The surface of the protein deglycase YajL that this binder covers is made of a long helix, a shorter helical stretch beside it, and the neighboring loops. It mixes hydrophobic patches with charged and polar side chains, and an 81-residue minibinder lies across it with two helices.

Target sequence: MSARALVCLAPGTEETEAVTTIDLLVRGGISVTTASVASDGDLTITCSRGVKLLADAPLVEVADGEFDIIVLPGGLKGAECFRDSPLLVETVRQFHLSGRIVAAICAAAGTVLVPHELFPIANMTGFPGLKETIPEAQWQDKRMVWDPRFNLLTSQGPGTAMDFALKIIHLLAGKEKAAEVAAQVVLPPGIFDYRV

Starting binder sequence: SSEPEIEMDRKIAKVLIKMLTRAQEKLRKKVENGDTEGVDEDIEFADILLDVLAMFISPEEAEEHRREFKPLKEQGERLVQ

Modelled complex:
Amino acid sequence: MSARALVCLAPGTEETEAVTTIDLLVRGGISVTTASVASDGDLTITCSRGVKLLADAPLVEVADGEFDIIVLPGGLKGAECFRDSPLLVETVRQFHLSGRIVAAICAAAGTVLVPHELFPIANMTGFPGLKETIPEAQWQDKRMVWDPRFNLLTSQGPGTAMDFALKIIHLLAGKEKAAEVAAQVVLPPGIFDYRV
Amino acid sequence: SSEPEIEMDRKIAKVLIKMLTRAQEKLRKKVENGDTEGVDEDIEFADILLDVLAMFISPEEAEEHRREFKPLKEQGERLVQ
């Protein structure tokens, strides 16, 4: 059976990060379920730039399902919805404590993971404009940070969403599958070793 | 409170109770086997789940869940002392 990913969506989610991750994970043979974290359970999510996405289910219906990874896209308002959802926070904690992967991009690490002390000593990254939401001792200035001690993957923003998704494929389906998907999507030169 | 909001709270409570039951079963197995690895984390997660669950159920129901967990919590604490 293929690996299974739970991708969370909320009003104000960054649609580039969410859709890129979903698209690449499906190309990688990963089964994706999208969960609405809207407080009323509404499946129609208006993203940060106005794109409307229809989630597969409300989080409450899928939070206890059999998934290998939970994915938290960014978008400041979307991440604030995640932070303020008691069920979402405890679902992330359960993934972490069961040895499953937590993946957070852009605003999500500093907005969700840090205030709830979900990963108090893990190395992480996030949106550079929100660097101050992440303790200086934990911050890594890299497009993507994998901390295998805690099964935490973090990335910086919409421009790193492909890096992020390819790493998830690598972790869940292996390096060969990740390379196959990378070859399909016409990546910019140096995506894995980006320097400014 | 509206009917959809009450139904959502009930659904959330049901999921949190499932998580709590799973956490307690995991802890119980460790206590039975003398396995100390991760016991502190399992206790902490159950305590957090009980605090969060209390947001969605009556105070009386919340206290009952706490009372039911207490003997297992104490067994786990003794195991890792």
């Amino acid at each position: 059976m293929s690996a299974r990913a739970l991708v969370c969506l909320a009003p104000g989610t960054e649609e580039t990060e969410a859709v890129t991750t979903i698209d690449l994970l499906v190309r990688g043979g990963i089964s994706v379920t999208t969960a609405s974290v809207a407080s009323d359970g509404d499946l129609t999510i208006t993203c940060s730039r106005g794109v409307k996405l229809l989630a597969d289910a409300p989080l409450v219906e899928v939070a206890d399902g059999e998934f290998d990874i939970i994915v938290l896209p960014g978008g400041l308002k979307g991440a604030e919805c995640f932070r303020d959802s008691p069920l979402l926070v405890e679902t992330v904690r359960q993934f972490h404590l069961s040895g499953r992967i937590v993946a957070a991009i852009c605003a999500a690490a500093g907005t969700v993971l840090v205030p709830h002390e979900l990963f108090p000593i893990a190395n992480m990254t996030g949106f550079p404009g929100l660097k101050e939401t992440i303790p200086e001792a934990q911050w890594q200035d890299k497009r993507m940070v994998w901390d295998p001690r805690f099964n935490l993957l973090t990335s910086q923003g919409p421009g790193t969403a492909m890096d992020f998704a390819l790493k998830i494929i690598h972790l869940l389906a292996g390096k060969e599958k990740a390379a196959e998907v990378a070859a399909q999507v016409v990546l910019p030169p140096g995506i894995f070793d980006y320097r400014v | 409170s509206s009917e959809p909001e009450i139904e959502m709270d009930r659904k959330i409570a049901k999921v949190l109770i499932k998580m709590l039951t799973r956490a307690q079963e995991k802890l119980r197995k460790k206590v039975e086997n003398g396995d100390t690895e991760g016991v502190d984390e399992d206790i902490e997660f159950a305590d957090i789940l009980l605090d969060v669950l209390a947001m969605f159920i009556s105070p009386e129901e919340a206290e009952e869940h706490r009372r039911e967990f207490k003997p297992l919590k104490e067994q786990g604490e003794r195991l890792v002392q």

At the outset, the binder's first helix sets M8, K11, I12 and V15 against target V60, with I12 and V15 also reaching target L87. Further along, M19 rests on target T91 and Q94, while K11 and K18 form salt bridges with target E61 and D64. The second helix follows the target's long helix, from F45 near target L97 to F56 at target P86.

All structures and binding outcomes here come from computational prediction, not from measurement. Each candidate carries one swap in the binder and is compared with the baseline, the best design so far.

The first candidate, L49N, is predicted to be very harmful. Leucine in this second-helix position lies against target E90, whereas asparagine only grazes it. Although glutamate ends in a charge, its stem is hydrocarbon, and a short polar amide probably covers that stem poorly. The starting design remains the baseline.

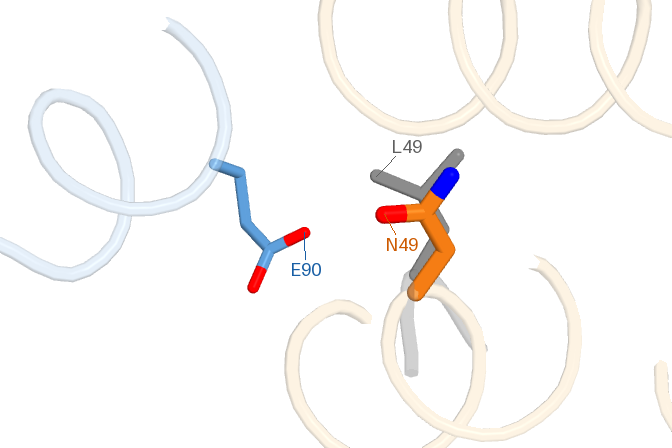
The L49N swap beside target E90, with the old side chain in gray, the new one in orange and target residues in blue. Throughout, dashed lines are the polar contacts of just the one model drawn; only those that persist from model to model count as bonds in the text.

I48L, one position earlier, is predicted to bind more weakly and is dropped. Isoleucine leans on target R93, and leucine keeps that contact while also reaching target E90. The contacts alone do not explain the loss. The two side chains are isomers, so the position of the branch may matter to the fit.

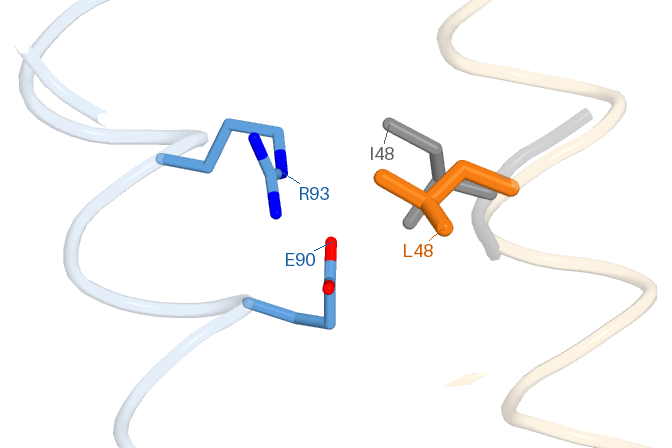
Binder swap I48L with target E90 and R93.

On the first helix, V15W is predicted to destabilize the complex severely. Valine sits against target V60 and L87, but with tryptophan no reliable binding arrangement emerges. There are therefore no new contacts to interpret, though a reasonable inference is that the bulky indole does not fit a space that suits valine.

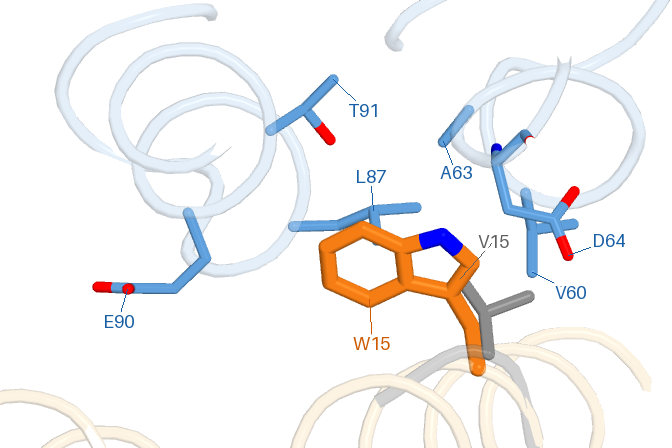
Position 15 in the V15W candidate, shown with target V60, L87 and nearby residues.

Next comes L16V, which is predicted to be harmful. Leucine only brushes target L87 and E90, and valine retains just the faint touch on L87. So small a difference hardly accounts for the result. Valine is less comfortable in a helix than leucine and may also support the binder's own core less well. Leucine stays.

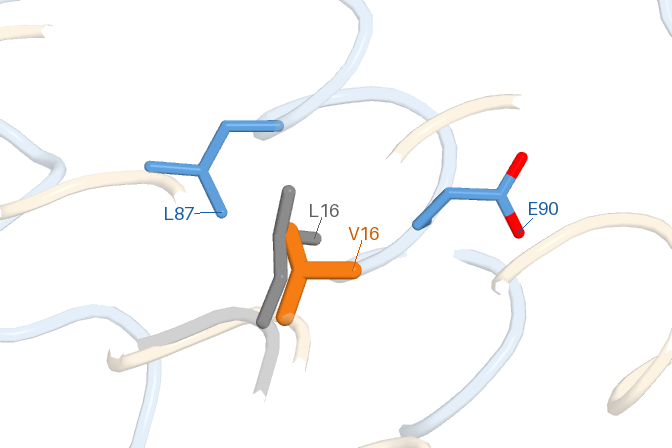
The L16V swap near target L87 and E90.

The candidate with I12V is predicted to bind about as tightly as the baseline. Isoleucine spans target V60 and L87, while valine, one carbon smaller, holds on to L87 alone. A branched hydrophobic side chain at L87 appears to be sufficient, perhaps because other binder residues also cover V60. With no gain, the swap is not kept.

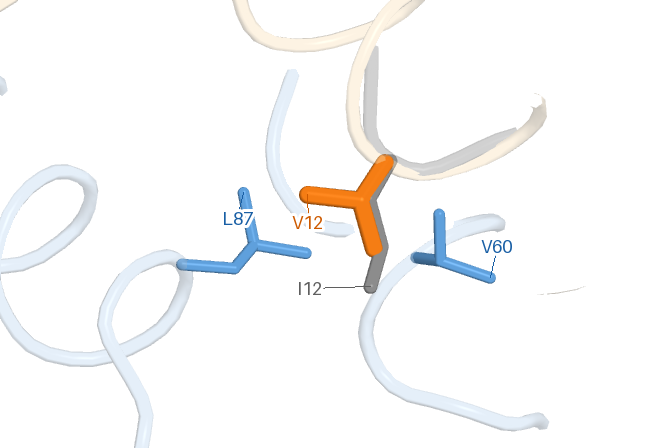
Binder swap I12V alongside target V60 and L87.

With M19T, binding is predicted to be much weaker. Methionine extends from the first helix to target T91 and Q94, and the threonine candidate has no dependable placement on the target. Threonine is short, polar and branched close to the backbone, so it plausibly cannot fill the gap that methionine crosses.

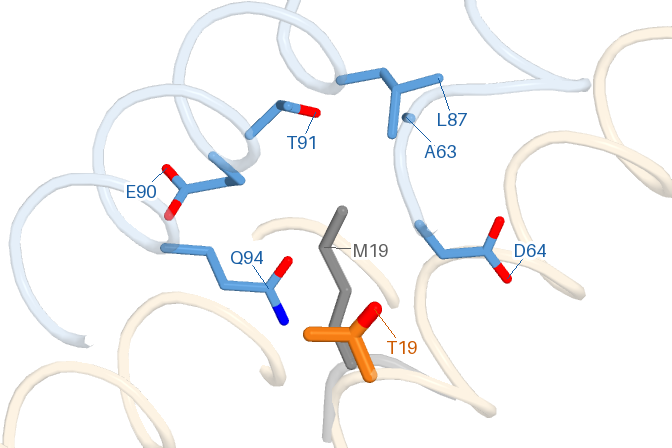
The M19T variant laid onto the earlier design's pose, with target residues including T91 and Q94.

I48A is predicted to be strongly destabilizing for the complex. Alanine still contacts target R93, as isoleucine does, but offers only a methyl group. Elsewhere, binder M19 gains target A63 and binder V15 loses target L87, suggesting that the binder shifts. Taken with I48L, this implies that both the volume and the shape of isoleucine matter.

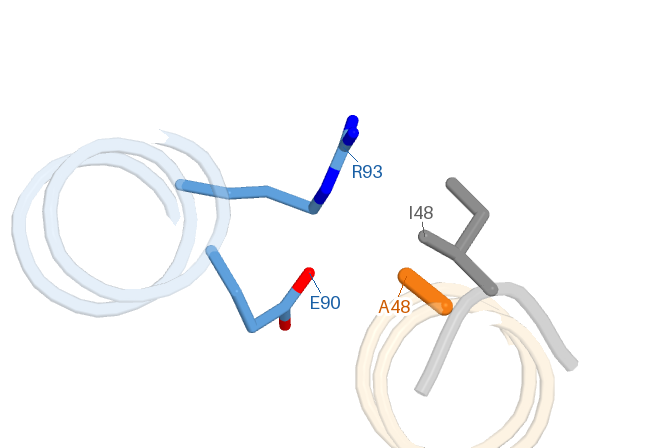
The I48A swap next to target E90 and R93.

Another swap at position 49, L49F, is predicted to do considerable harm. Phenylalanine lies on target E90 just as leucine does, but binder K26 loses its hydrogen bond to the backbone of target L97. The larger, rigid ring may disturb how the helices sit. Given L49N as well, this position seems to need hydrophobic character in a particular size and shape.

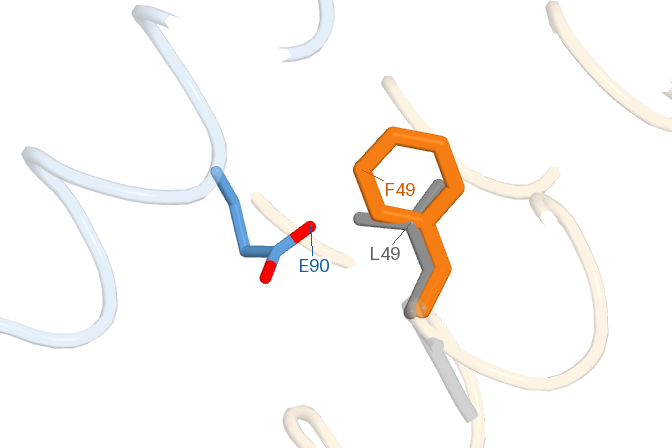
Binder swap L49F with target E90.

M55V, further along the second helix, is predicted to be harmless. Methionine touches target P86, and the shorter valine makes no lasting contact with the target. This contact at the edge of the interface apparently contributes little, perhaps because binder F56 also covers the proline. The baseline is unchanged.

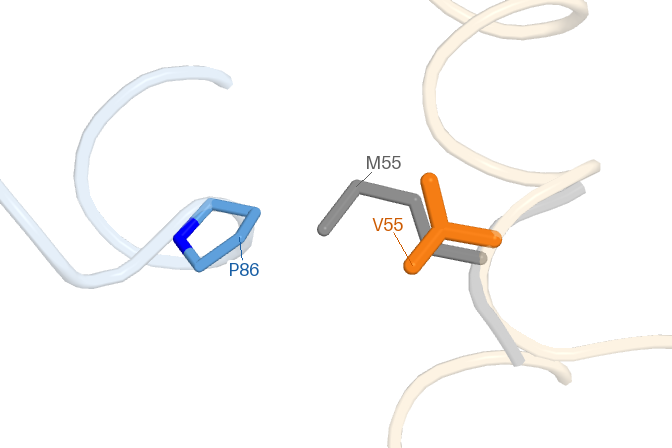
The M55V swap and target P86.

For V52H, the prediction is a less stable complex. Valine rests on target E90; histidine keeps that contact, hydrogen bonds to the glutamate and reaches target P86. Meanwhile, binder V15 loses target V60. The polar ring may be awkward to accommodate between the partners, and a new hydrogen bond must also repay the cost of displacing water. Valine is retained.

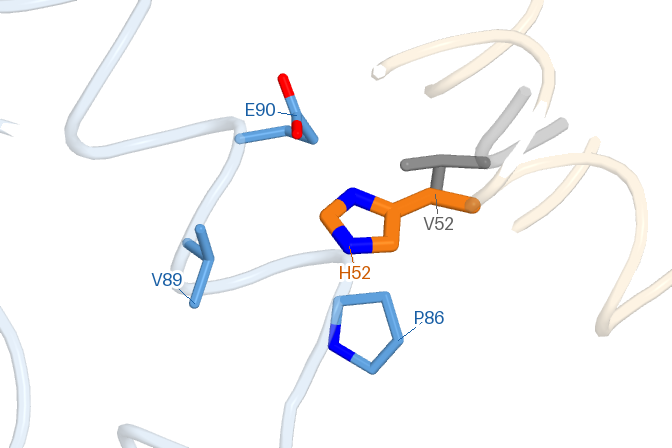
Binder swap V52H among target P86, V89 and E90.

I12A is predicted to bind far more weakly. Where isoleucine covers target V60 and L87, alanine merely skims V60. Binder M8 picks up target D40 and G41, and binder L16 settles on target L87, but these adjustments do not make up the difference. Since valine is tolerated here, the position probably needs enough hydrophobic bulk to reach L87.

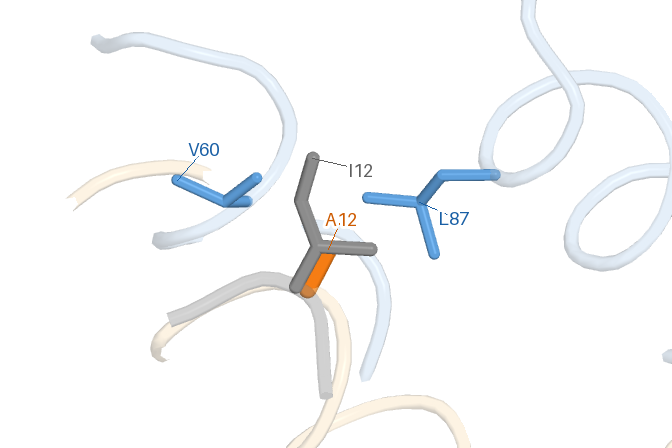
The I12A swap facing target V60 and L87.

The M19F candidate is predicted to bind more tightly. Phenylalanine preserves methionine's contacts with target T91 and Q94 and adds A63 and D64 in the adjacent loop. Its broad ring seems to fill the space between the target's helix and loop, which also fits the result with the much smaller threonine. M19F is carried forward as the new baseline.

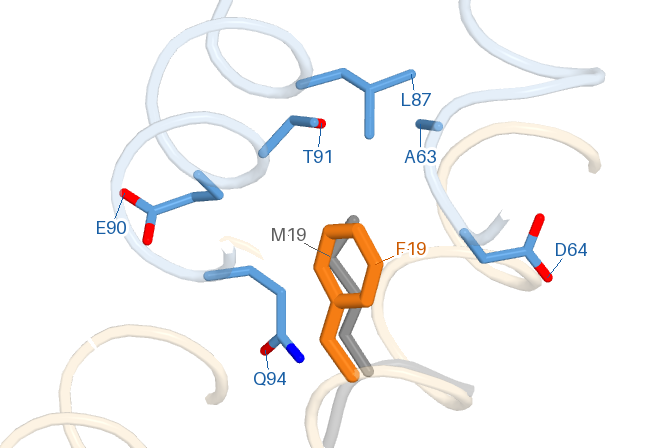
Binder swap M19F with surrounding target residues, including A63, D64, T91 and Q94.

On that background, F45N is predicted to be helpful. Phenylalanine lies across target R93, Q94 and L97. Asparagine still touches L97 but hydrogen bonds to R93 and Q94, so its amide likely suits these polar groups better than a ring does. Binder L49 also moves from target E90 to Q94, and binder I12 regains target V60, a contact absent from the M19F design. The baseline now contains both M19F and F45N.

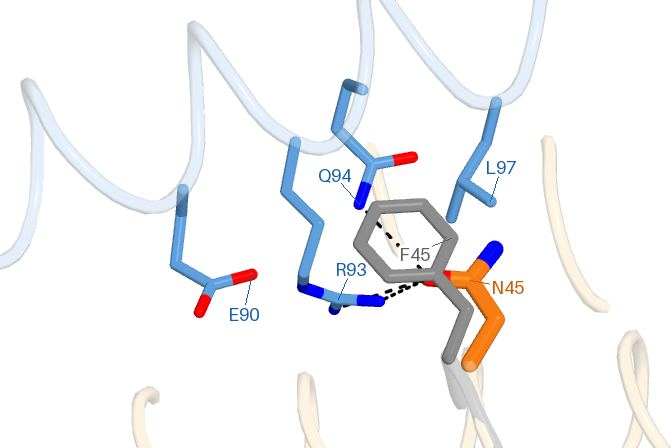
The F45N swap with target E90, R93, Q94 and L97.

F56G is predicted to destabilize the complex and is not adopted. The ring covers target P86, whereas glycine has no persistent contact. Binder M55 also loses P86, and binder N45 loses its hydrogen bond to target R93. Gains elsewhere, between binder K11 and target E61 and from binder K26 and E41 to target L97, do not compensate. Uncovering the proline and loosening the helix with glycine could both contribute.

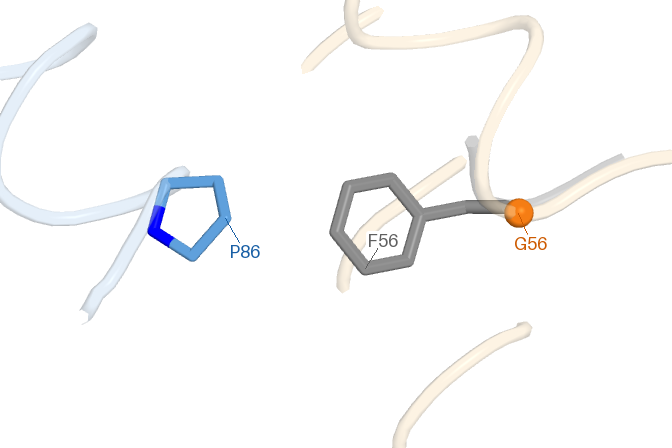
Binder swap F56G near target P86.

K26D reverses a charge on the first helix and is predicted to leave binding essentially unchanged. In this baseline, the lysine only glances off target L97, and aspartate makes no stable contact. Binder I12 also slips off target V60, at no evident cost. Position 26 appears peripheral at this stage, and the baseline stands.

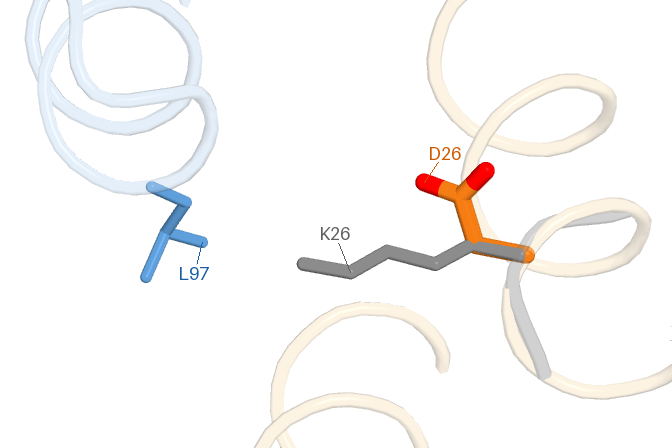
The K26D swap in the vicinity of target L97.

The prediction for V52L is that it is harmless. Leucine sits on target E90 as valine does. Binder F19 and L49 gain E90, while binder L16 loses it, I12 loses target L87 and M55 loses target P86. These changes seem to balance out. Unlike histidine, a somewhat larger aliphatic side chain is accepted here, though it brings no advantage and is not kept.

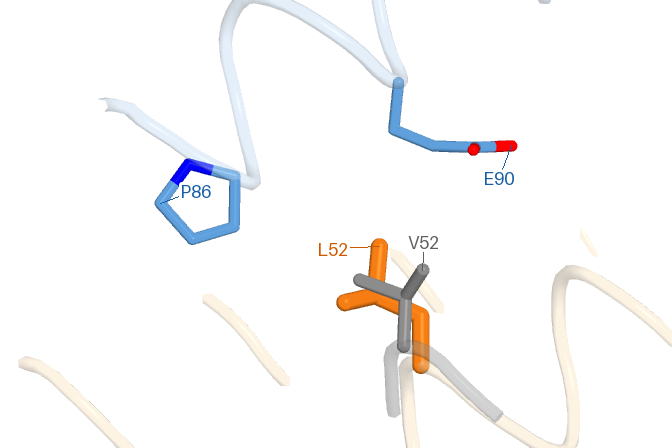
Binder swap V52L beside target P86 and E90.

With L49Q, the complex is predicted to be less stable. Leucine now rests on target Q94, but glutamine makes only marginal contact with Q94 and E90. Binder F19 gains E90, yet hydrogen bonds disappear from binder N45 to target R93 and Q94, and from binder R22 to the backbone of target D64. Leucine, which stays, may help hold those polar partners in register.

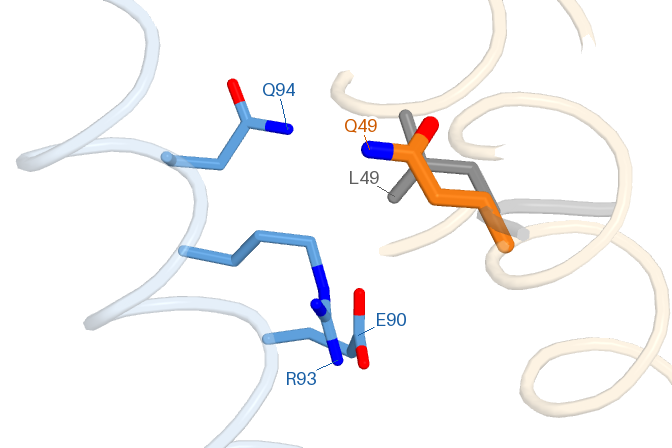
The L49Q swap with target E90, R93 and Q94.

F19Q is predicted to weaken binding. Of the ring's contacts with target A63, D64, T91 and Q94, glutamine keeps only Q94. Binder V15 loses target L87, and binder K18 loses its salt bridge to target D64. Binder R22 trades its backbone hydrogen bond with D64 for a salt bridge, and binder N45 and L49 make new contacts with target R93 and E90, respectively. Even so, a slim polar side chain seems a poor replacement for broad hydrophobic coverage.

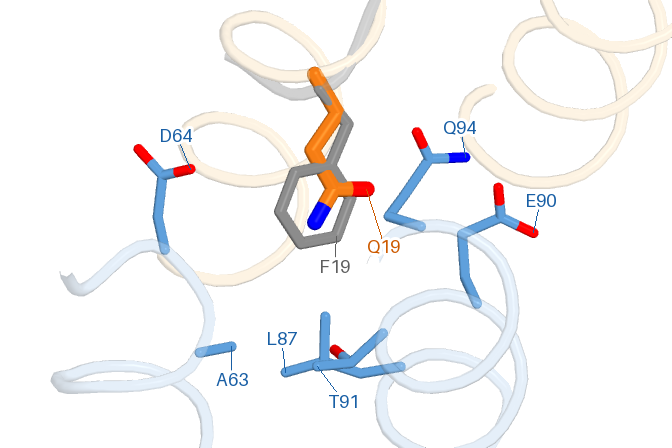
Binder swap F19Q amid target residues including A63, D64, T91 and Q94.

The best design overall carries M19F and F45N. It is predicted to bind much more tightly than the starting design, and its interface is modelled with confidence.

Final binder sequence: SSEPEIEMDRKIAKVLIKFLTRAQEKLRKKVENGDTEGVDEDIENADILLDVLAMFISPEEAEEHRREFKPLKEQGERLVQ

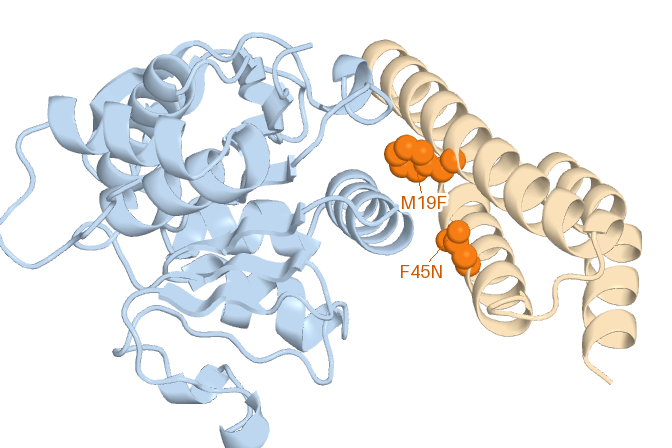
The whole final complex, with the target in pale blue, the binder in pale orange and the side chains changed by M19F and F45N as orange spheres.

Against this target, the predictions favor closely fitted hydrophobic side chains along the binder's first helix. The patch at target V60 and L87 suits isoleucine or valine at binder position 12 and a compact valine at 15, with leucine preferred to valine at 16. The space bounded by target A63, D64, T91 and Q94 favors a large hydrophobic residue at 19, with phenylalanine the best of those tried. Binder K18 and R22 add polar contacts to target D64, although neither is tested by a swap.

On the second helix, the predictions favor asparagine at 45, where it can hydrogen bond to target R93 and Q94. The nearby positions prefer aliphatic side chains even though they face polar target residues: isoleucine at 48 against R93, leucine at 49 near E90 and Q94, and valine or leucine at 52 against E90. Phenylalanine at 56 is worth keeping over target P86, while positions 26 and 55 tolerate the swaps tried.

The predictions argue against alanine at 12 or 48, leucine at 48, glycine at 56, oversized rings at 15 or 49, and the polar replacements tried at 19, 49 and 52. An added contact is not enough by itself: the favored side chains appear to match the space and chemistry in front of them while leaving the rest of the interface well seated.